# Tuning a minibinder against a Trichuris zinc binding protein

The target is the CXXC motif containing zinc binding protein from Trichuris.

Target sequence: MPKFALELKFTCENLRELSPSYPCFRWLLKLKCTGCGEMTDKWQYIIEEEKFEIPSSRGQANFLCKCKLCGEQSSVDIIKNSTRSYKTDLTQMWQRMVVFDCRGMEPIDYNPDGGWTVVSSKSNATYEYISLDENEWLEYDEEGRVQLSIGSVEHRFVRV

Starting binder: QFYRYFDEKIFKRRLEELEYYYYKIKEGDSEYEKMFLYHLESLFYYIENTSEEYEEYFSDSFEEFFKDEDLPEEVLRLLRRFYYNRLRQ

Computed backbone of the complex, before any changes:
């Protein structure tokens, strides 16, 4: 029953909040089948609020797929209450953001994508659903007279 | 190479949420534009990764929901790209 924590390291300035936007924040992963080693070609989204019924079971999972090559059925669940905001006073430090319970697949890549909320540390300026497509984000906070930034995003998976 | 499972209730709930955001945008509440775009992208990720046997169902539902011509240009560009690249094939 392997669990993988996604840890992120943001370089950020002048933010007092950096968090998933809710509802239905999406975690984008690439996954590898543990049975045959096939990897997903495309980004697979995982949303904590979406529950798929497991065939022939009363169980549910946030992600269900079947490998066309080996026929293995696989699932990924977000561990309840494991999602975190990034502590912006600890910039450039690895922080656990979410934990996945994986069966039949394991995560091999992550895309920070978009859907993040940031709040200025110098005012009440709030920016929702910001994009990190280029691994960075910049905005000028007129009220606080400072530039807000996310200068880089790194990720890693840690087995827990 | 992977068959991601389809769930009609999830798909319909996503469409209902998008309709709500669309209505707010039509009312002039531009704050909902980023929400709408983000969640529309989520639906496209879902459709892109499901079995081809559901493509006609997605196409019919999608066209019925988004018949309106007053969508924001960023949304219209995304819809045209998706329709051209996925549902036409």
């Amino acid at each position: 029953m392997p669990k993988f924590a996604l840890e992120l390291k943001f370089t950020c300035e002048n933010l007092r909040e950096l968090s998933p936007s809710y509802p239905c924040f999406r975690w984008l992963l690439k996954l590898k089948c543990t049975g045959c080693g096939e990897m997903t070609d495309k980004w697979q989204y995982i949303i904590e609020e979406e529950k798929f019924e497991i065939p022939s079971s009363r169980g549910q999972a946030n992600f269900l797929c079947k490998c066309k090559l080996c026929g293995e059925q696989s699932s990924v669940d977000i561990i309840k209450n494991s999602t975190r905001s990034y502590k912006t006073d600890l910039t450039q430090m690895w922080q656990r953001m979410v934990v996945f319970d994986c069966r039949g697949m394991e995560p091999i890549d992550y895309n920070p994508d978009g859907g993040w909320t940031v709040v200025s540390s110098k005012s009440n300026a709030t920016y929702e659903y910001i994009s990190l497509d280029e691994n960075e984000w910049l905005e000028y906070d007129e009220e606080g007279r400072v530039q807000l930034s996310i200068g880089s995003v790194e990720h890693r998976f840690v087995r827990v | 190479q992977f068959y991601r499972y389809f769930d009609e209730k999830i798909f319909k709930r996503r469409l209902e949420e998008l309709e709500y955001y669309y209505y707010k945008i039509k009312e002039g509440d531009s704050e909902y534009e980023k929400m709408f775009l983000y969640h529309l992208e989520s639906l496209f990720y879902y459709i892109e990764n499901t079995s081809e046997e559901y493509e006609e169902y997605f196409s019919d539902s999608f066209e019925e929901f988004f018949k309106d011509e007053d969508l924001p240009e960023e949304v219209l560009r995304l819809l045209r790209r998706f329709y051209y690249n996925r549902l036409r094939q």

All structures and binding effects here are computed predictions, not laboratory measurements.

## Round 1

The binder's Phe2 nestles among target Cys33, Met39, Cys67 and Met105, while its Glu41 and Tyr45 meet target Arg26. Do Phe2 to Asn, Glu41 to Asp and Tyr45 to Phe make a stronger binder, a weaker one, or neither?

A weaker one, by prediction, so the starting design remains the parent sequence, the best so far. Asp41 keeps the salt bridge, Phe45 leaves Arg26, and Asn2 only grazes its surroundings. Lost hydrophobic packing is a plausible cause.

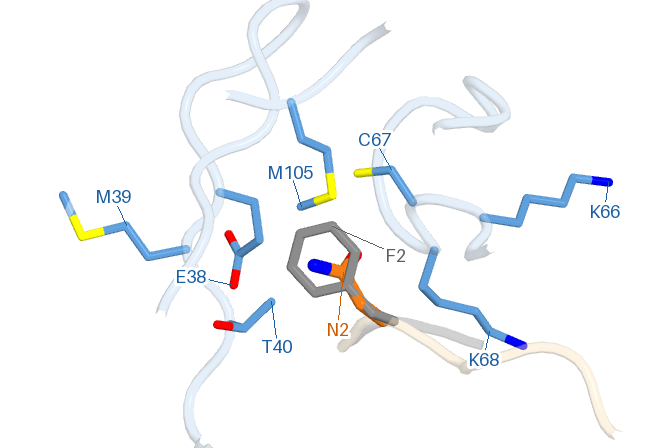
Phe2 to Asn near target Met39, Cys67 and Met105, with the old side chain gray, the new one orange and target residues blue. The close-ups each come from a single predicted structure, whose polar contacts are dashed; the text counts only contacts that most of the models share.

## Round 2

Binder Arg4 touches target Tyr45 and Phe63, and Lys34 brushes target Tyr129. Is affinity likely to rise or fall with Arg4 to Trp, Lys34 to His and, again, Phe2 to Asn?

It likely falls sharply. Trp4 reaches target Phe52 and His34 rests on Tyr129, but Asn2 is almost detached and backbone pairing with the target frays. Removing Phe2 is again suspect, perhaps compounded by tryptophan's bulk.

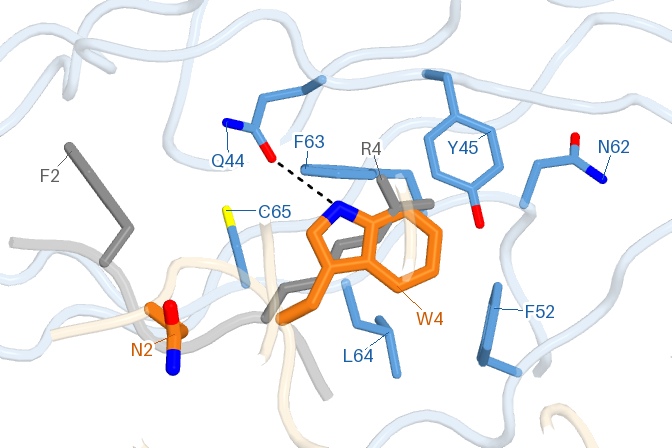
Arg4 to Trp and Phe2 to Asn, with target Tyr45, Phe52 and Phe63.

## Round 3

Binder Arg4 hydrogen bonds to the backbone of target Tyr45, a residue the binder's own Tyr45 also touches. What happens to binding with Arg4 to Leu and Tyr45 to Met?

It likely stays put, and neither mutation is kept. Leu4 lies against target Phe63 and Cys65, and Met45 against target Tyr45, suggesting that nonpolar contact suffices here.

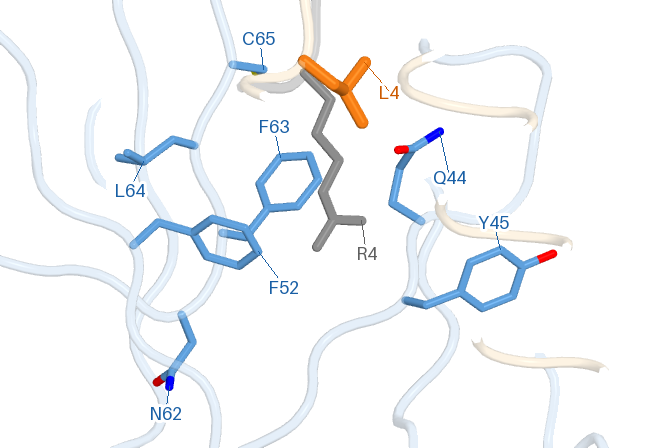
Arg4 to Leu beside target Tyr45, Phe63 and Cys65.

## Round 4

Binder Gln1 pairs its backbone with target Lys68, and Tyr46 leans on target Tyr45 and Phe52. Where do Gln1 to Gly and Tyr46 to Lys belong: stronger, weaker or unchanged?

Predicted binding is stronger, and both enter the parent sequence. Gly1 adds a backbone hydrogen bond to target Glu38, while Lys46 trades Phe52 for a salt bridge with target Glu50. Either could explain the gain.

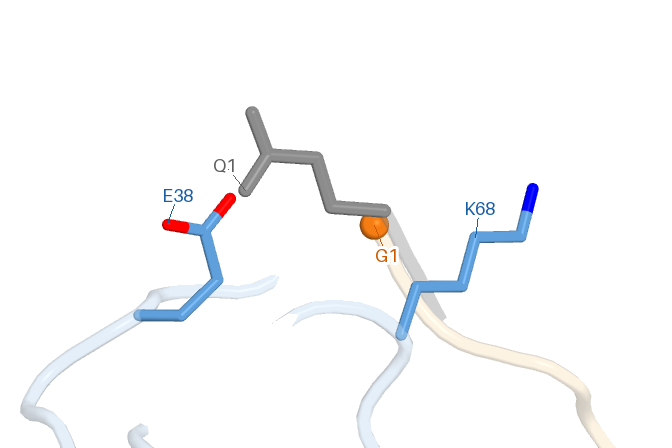
Gln1 to Gly beside target Glu38 and Lys68.

## Round 5

Binder Ile10 contacts target Glu50 and Phe52, and Met35 contacts target Tyr129. Would Ile10 to Val with Met35 to Lys gain or lose affinity?

Probably neither, so the parent sequence stands. The shorter Val10 retains only Glu50. Lys35 still meets Tyr129, its carbon chain presumably standing in for methionine's.

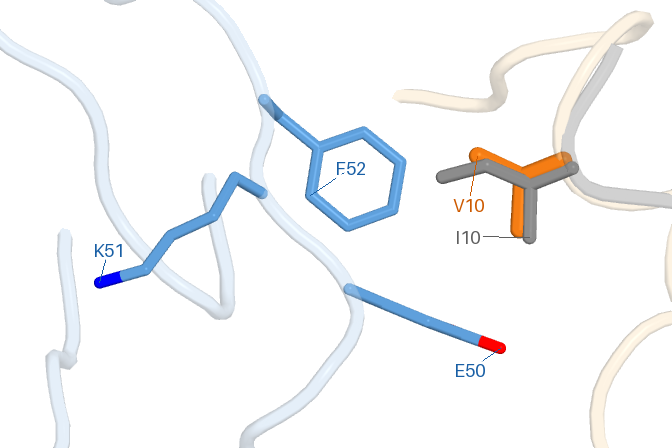
Ile10 to Val near target Glu50 and Phe52.

## Round 6

Binder Tyr21 has no lasting target contact. How does binding respond when Tyr21 to Phe accompanies Met35 to Lys?

It likely holds, and neither is adopted. Phe21 stays out of the interface, and Lys35 again preserves the contact with target Tyr129.

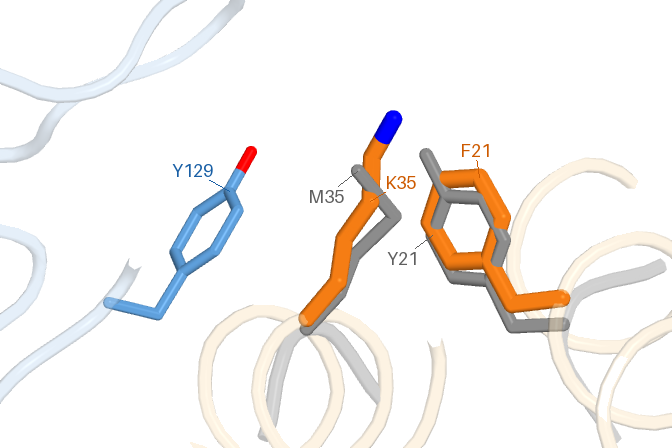
Met35 to Lys and Tyr21 to Phe, with target Tyr129.

## Round 7

Binder Lys34 skims target Glu128, Ser42 hydrogen bonds to target Arg26, and Glu48 touches target Lys42. Do Lys34 to Ala, Ser42 to Ile and Glu48 to Asp strengthen binding, weaken it or leave it alone?

No change is predicted, and the parent sequence stays. Ala34 remains peripheral, Ile42 meets target Tyr45 and Ile47, and Asp48 forms a salt bridge with Lys42. These contacts may offset serine's lost bond.

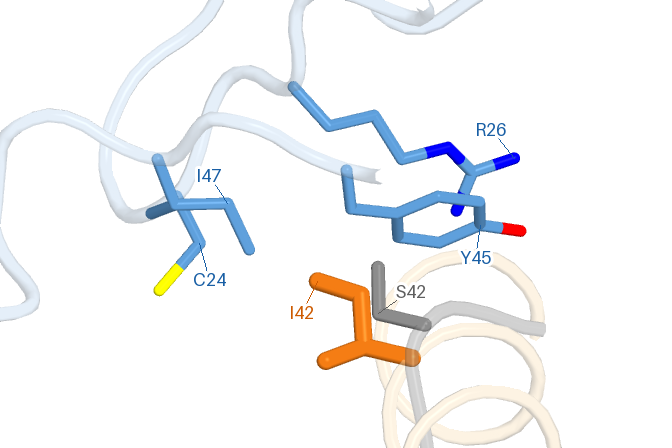
Ser42 to Ile among target Arg26, Tyr45 and Ile47.

## Round 8

Binder Arg14 and Glu41 form salt bridges with target Glu50 and Arg26, respectively. Should affinity rise or fall with Arg14 to Met and Glu41 to Gly?

It probably holds, and neither is retained. Both bridges give way to glancing contacts. They may contribute little, as is common when water competes for charged groups.

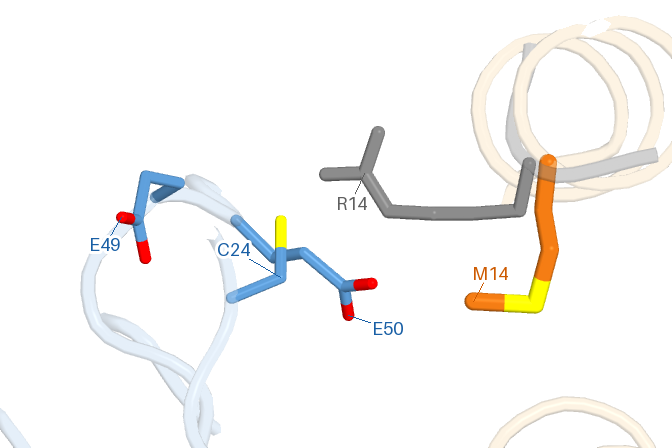
Arg14 to Met near target Cys24 and Glu50.

## Round 9

Binder Phe6 grazes target Phe52, Arg14 pairs with target Glu50, and Asn49 hydrogen bonds to target Gln44. What do Phe6 to Trp, Arg14 to Phe and Asn49 to Thr do to binding?

It likely stays level, leaving the parent sequence in place. Trp6 remains marginal, Phe14 disengages, and Thr49 rests against Gln44. Arg14 again looks dispensable.

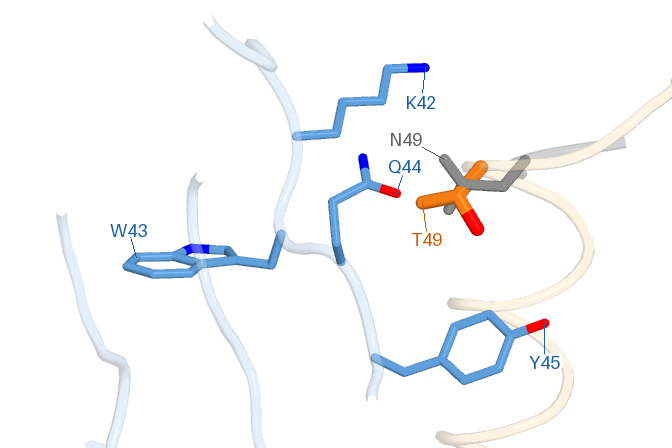
Asn49 to Thr beside target Trp43 and Gln44.

## Round 10

Binder Gly1 bonds to target Glu38 and Lys68, and Glu48 touches target Lys42. With Gly1 to Met and Glu48 to Ser, is the binder stronger, weaker or unchanged?

Unchanged, by prediction, so neither carries forward. Met1 keeps only the Lys68 bond, and Ser48 bonds to Lys42 through its backbone. The Glu38 bond thus seems optional.

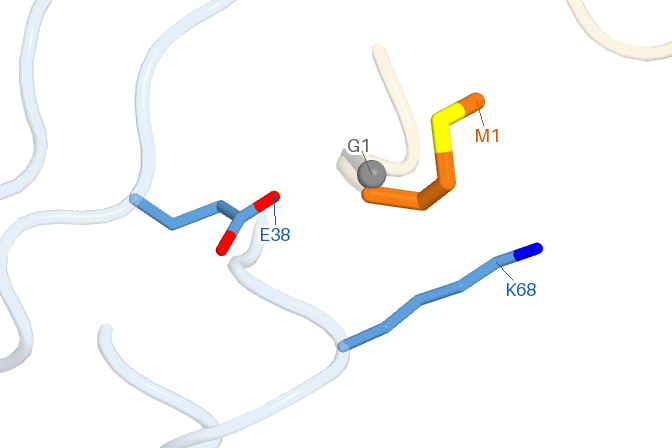
Gly1 to Met beside target Glu38 and Lys68.

## Round 11

Binder Tyr38 sits among target Phe25, Arg26, Gly114, Gly115 and Tyr129, hydrogen bonding with Arg26, while His39 touches target Cys24. Are Tyr38 to Glu and His39 to Lys likely to add affinity or cost it?

A large loss is predicted, and both are discarded. The variant cannot be placed reliably on the target, so its contacts are unknown. Losing the well-seated ring is a reasonable explanation, though Lys39 may contribute.

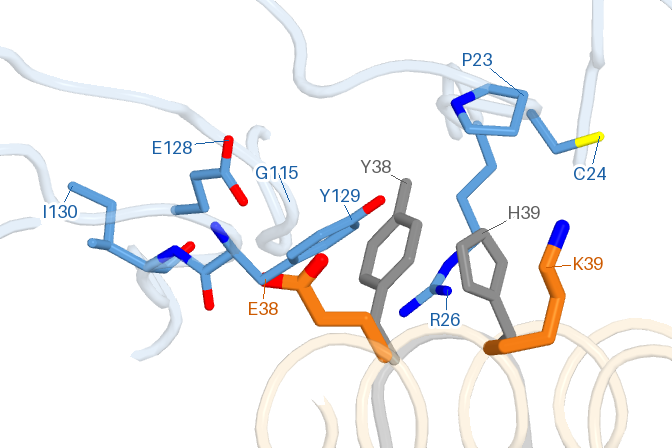
Tyr38 to Glu and His39 to Lys, overlaid on the parent's pose near target Cys24, Arg26 and Tyr129.

## Round 12

Binder Arg4 bonds to target Gln44 and Tyr45, Arg14 pairs with target Glu50, and Phe44 has no regular target partner. Where does binding go with Arg4 to Leu, Arg14 to Ser and Phe44 to Leu?

It likely stays put, as does the parent sequence. Leu4 keeps contact with target Phe63, Ser14 hardly reaches Glu50, and Leu44 remains uninvolved. The binder's Tyr45 takes up hydrogen bonds to Arg4's former partners, possibly compensating.

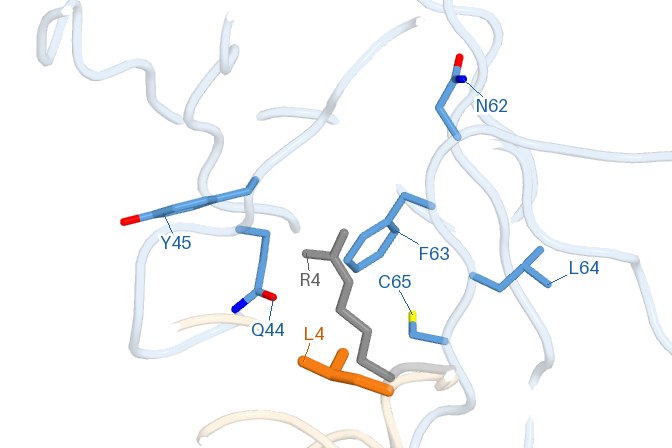
Arg4 to Leu near target Gln44, Tyr45 and Phe63.

## Round 13

Binder Asn49 hydrogen bonds to target Gln44, whereas Thr50 and Leu71 make no persistent target contact. Do Asn49 to Gln, Thr50 to Ala and Leu71 to Glu give stronger, weaker or unchanged binding?

Stronger, by prediction, and all three join the parent sequence. Gln49 bonds to the backbone of target Trp43 and lies along target Gln44 and Tyr45. Its extra reach may help, but its effect cannot be separated from the others.

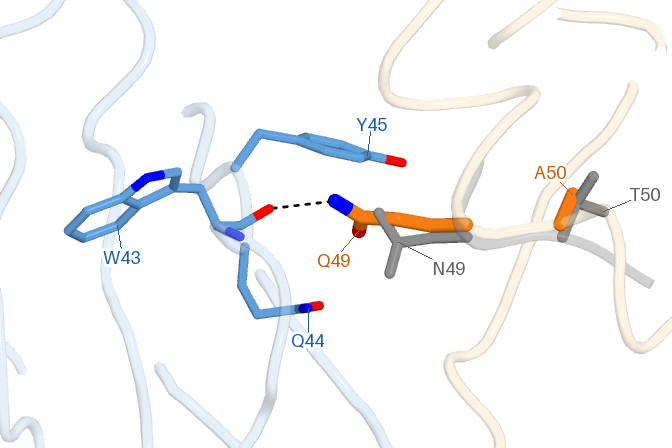
Asn49 to Gln and Thr50 to Ala, with target Trp43, Gln44 and Tyr45.

## Round 14

Binder Met35 touches target Tyr129, and Glu48 now forms a salt bridge with target Lys42. Would Met35 to Val with Glu48 to Tyr gain or lose affinity?

It likely loses affinity, so both are dropped. Each keeps its neighbor, but the bridge disappears and binder Arg4 leaves target Tyr45. Since Ser48 is tolerated in round 10, charge alone is a doubtful explanation. Tyrosine's bulk or valine's poor fit to helices may matter.

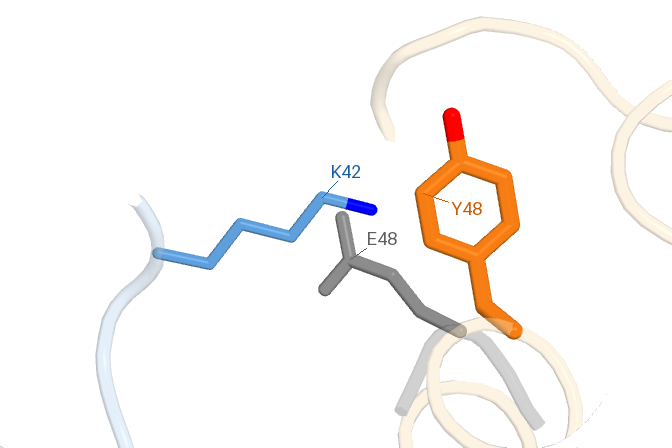
Glu48 to Tyr beside target Lys42.

## Round 15

Binder Phe2 occupies the patch around target Met39 and Met105, and Tyr38 the one around target Arg26. What happens to binding with Phe2 to Gln and Tyr38 to Gln?

It likely drops steeply, and the parent sequence stands. No dependable bound structure emerges. Flexible amides presumably cannot replace the rings' broad packing surfaces, though neither mutation is tested alone.

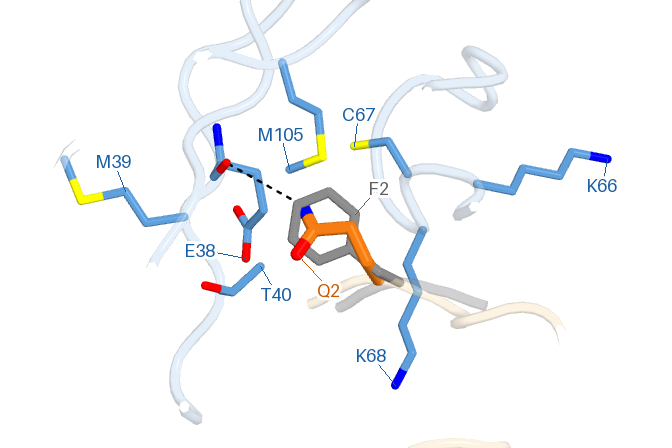
Phe2 to Gln near target Met39, Cys67 and Met105.

## Round 16

Binder Met35 meets target Tyr129, Ser42 bonds to target Arg26, and Phe65 lies outside the interface. Do Met35 to Lys, Ser42 to Thr and Phe65 to Gly make binding stronger, weaker or no different?

No different, by prediction, so none is kept. Lys35 still meets Tyr129, Gly65 stays uninvolved, and Thr42 preserves the Arg26 bond, presumably through its similar hydroxyl.

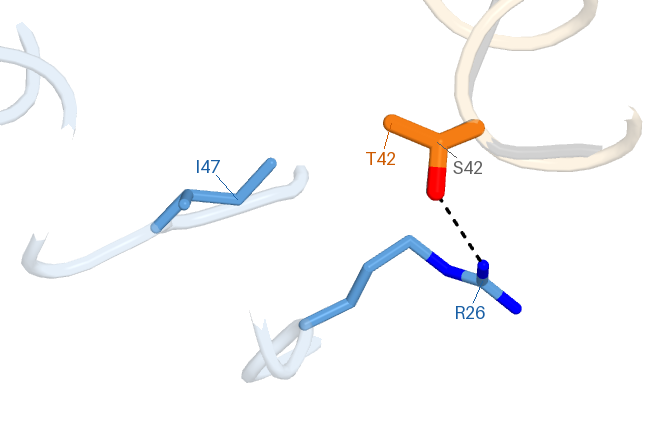
Ser42 to Thr near target Arg26 and Ile47.

## What the predictions favor

The best design comes from round 13 and is predicted to bind better than the start. It carries Gln1 to Gly, Tyr46 to Lys, Asn49 to Gln, Thr50 to Ala and Leu71 to Glu.

Final binder: GFYRYFDEKIFKRRLEELEYYYYKIKEGDSEYEKMFLYHLESLFYKIEQASEEYEEYFSDSFEEFFKDEDEPEEVLRLLRRFYYNRLRQ

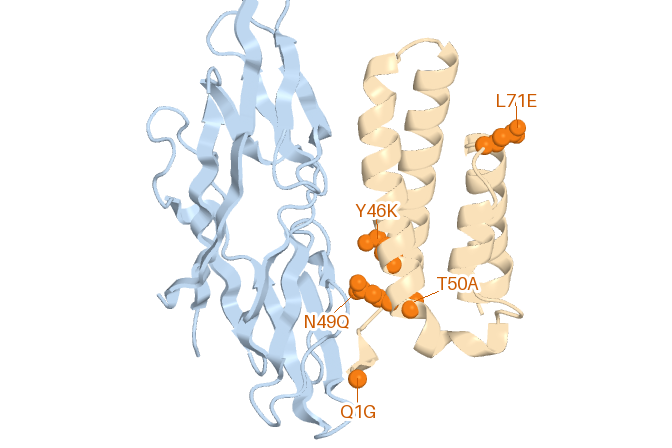
The final complex, with the target pale blue, the binder pale orange and side chains that differ from the start as orange spheres.

The predictions favor two aromatic anchors on the binder. Phe2 covers the target's cysteine and methionine patch, from a stretch whose backbone pairs with target Leu64, Lys66 and Lys68. Tyr38, on the second helix, combines packing with hydrogen bonds at target Arg26. Further along that helix, the improved designs place a positive Lys46 by target Glu50 and a long, polar Gln49 by target Trp43, although each arrives with other mutations.

Binder positions 14, 41 and 42 appear permissive, position 4 accepts leucine, and position 35 accepts lysine. The predictions argue against polar replacements for either anchor and against combining Val35 with Tyr48.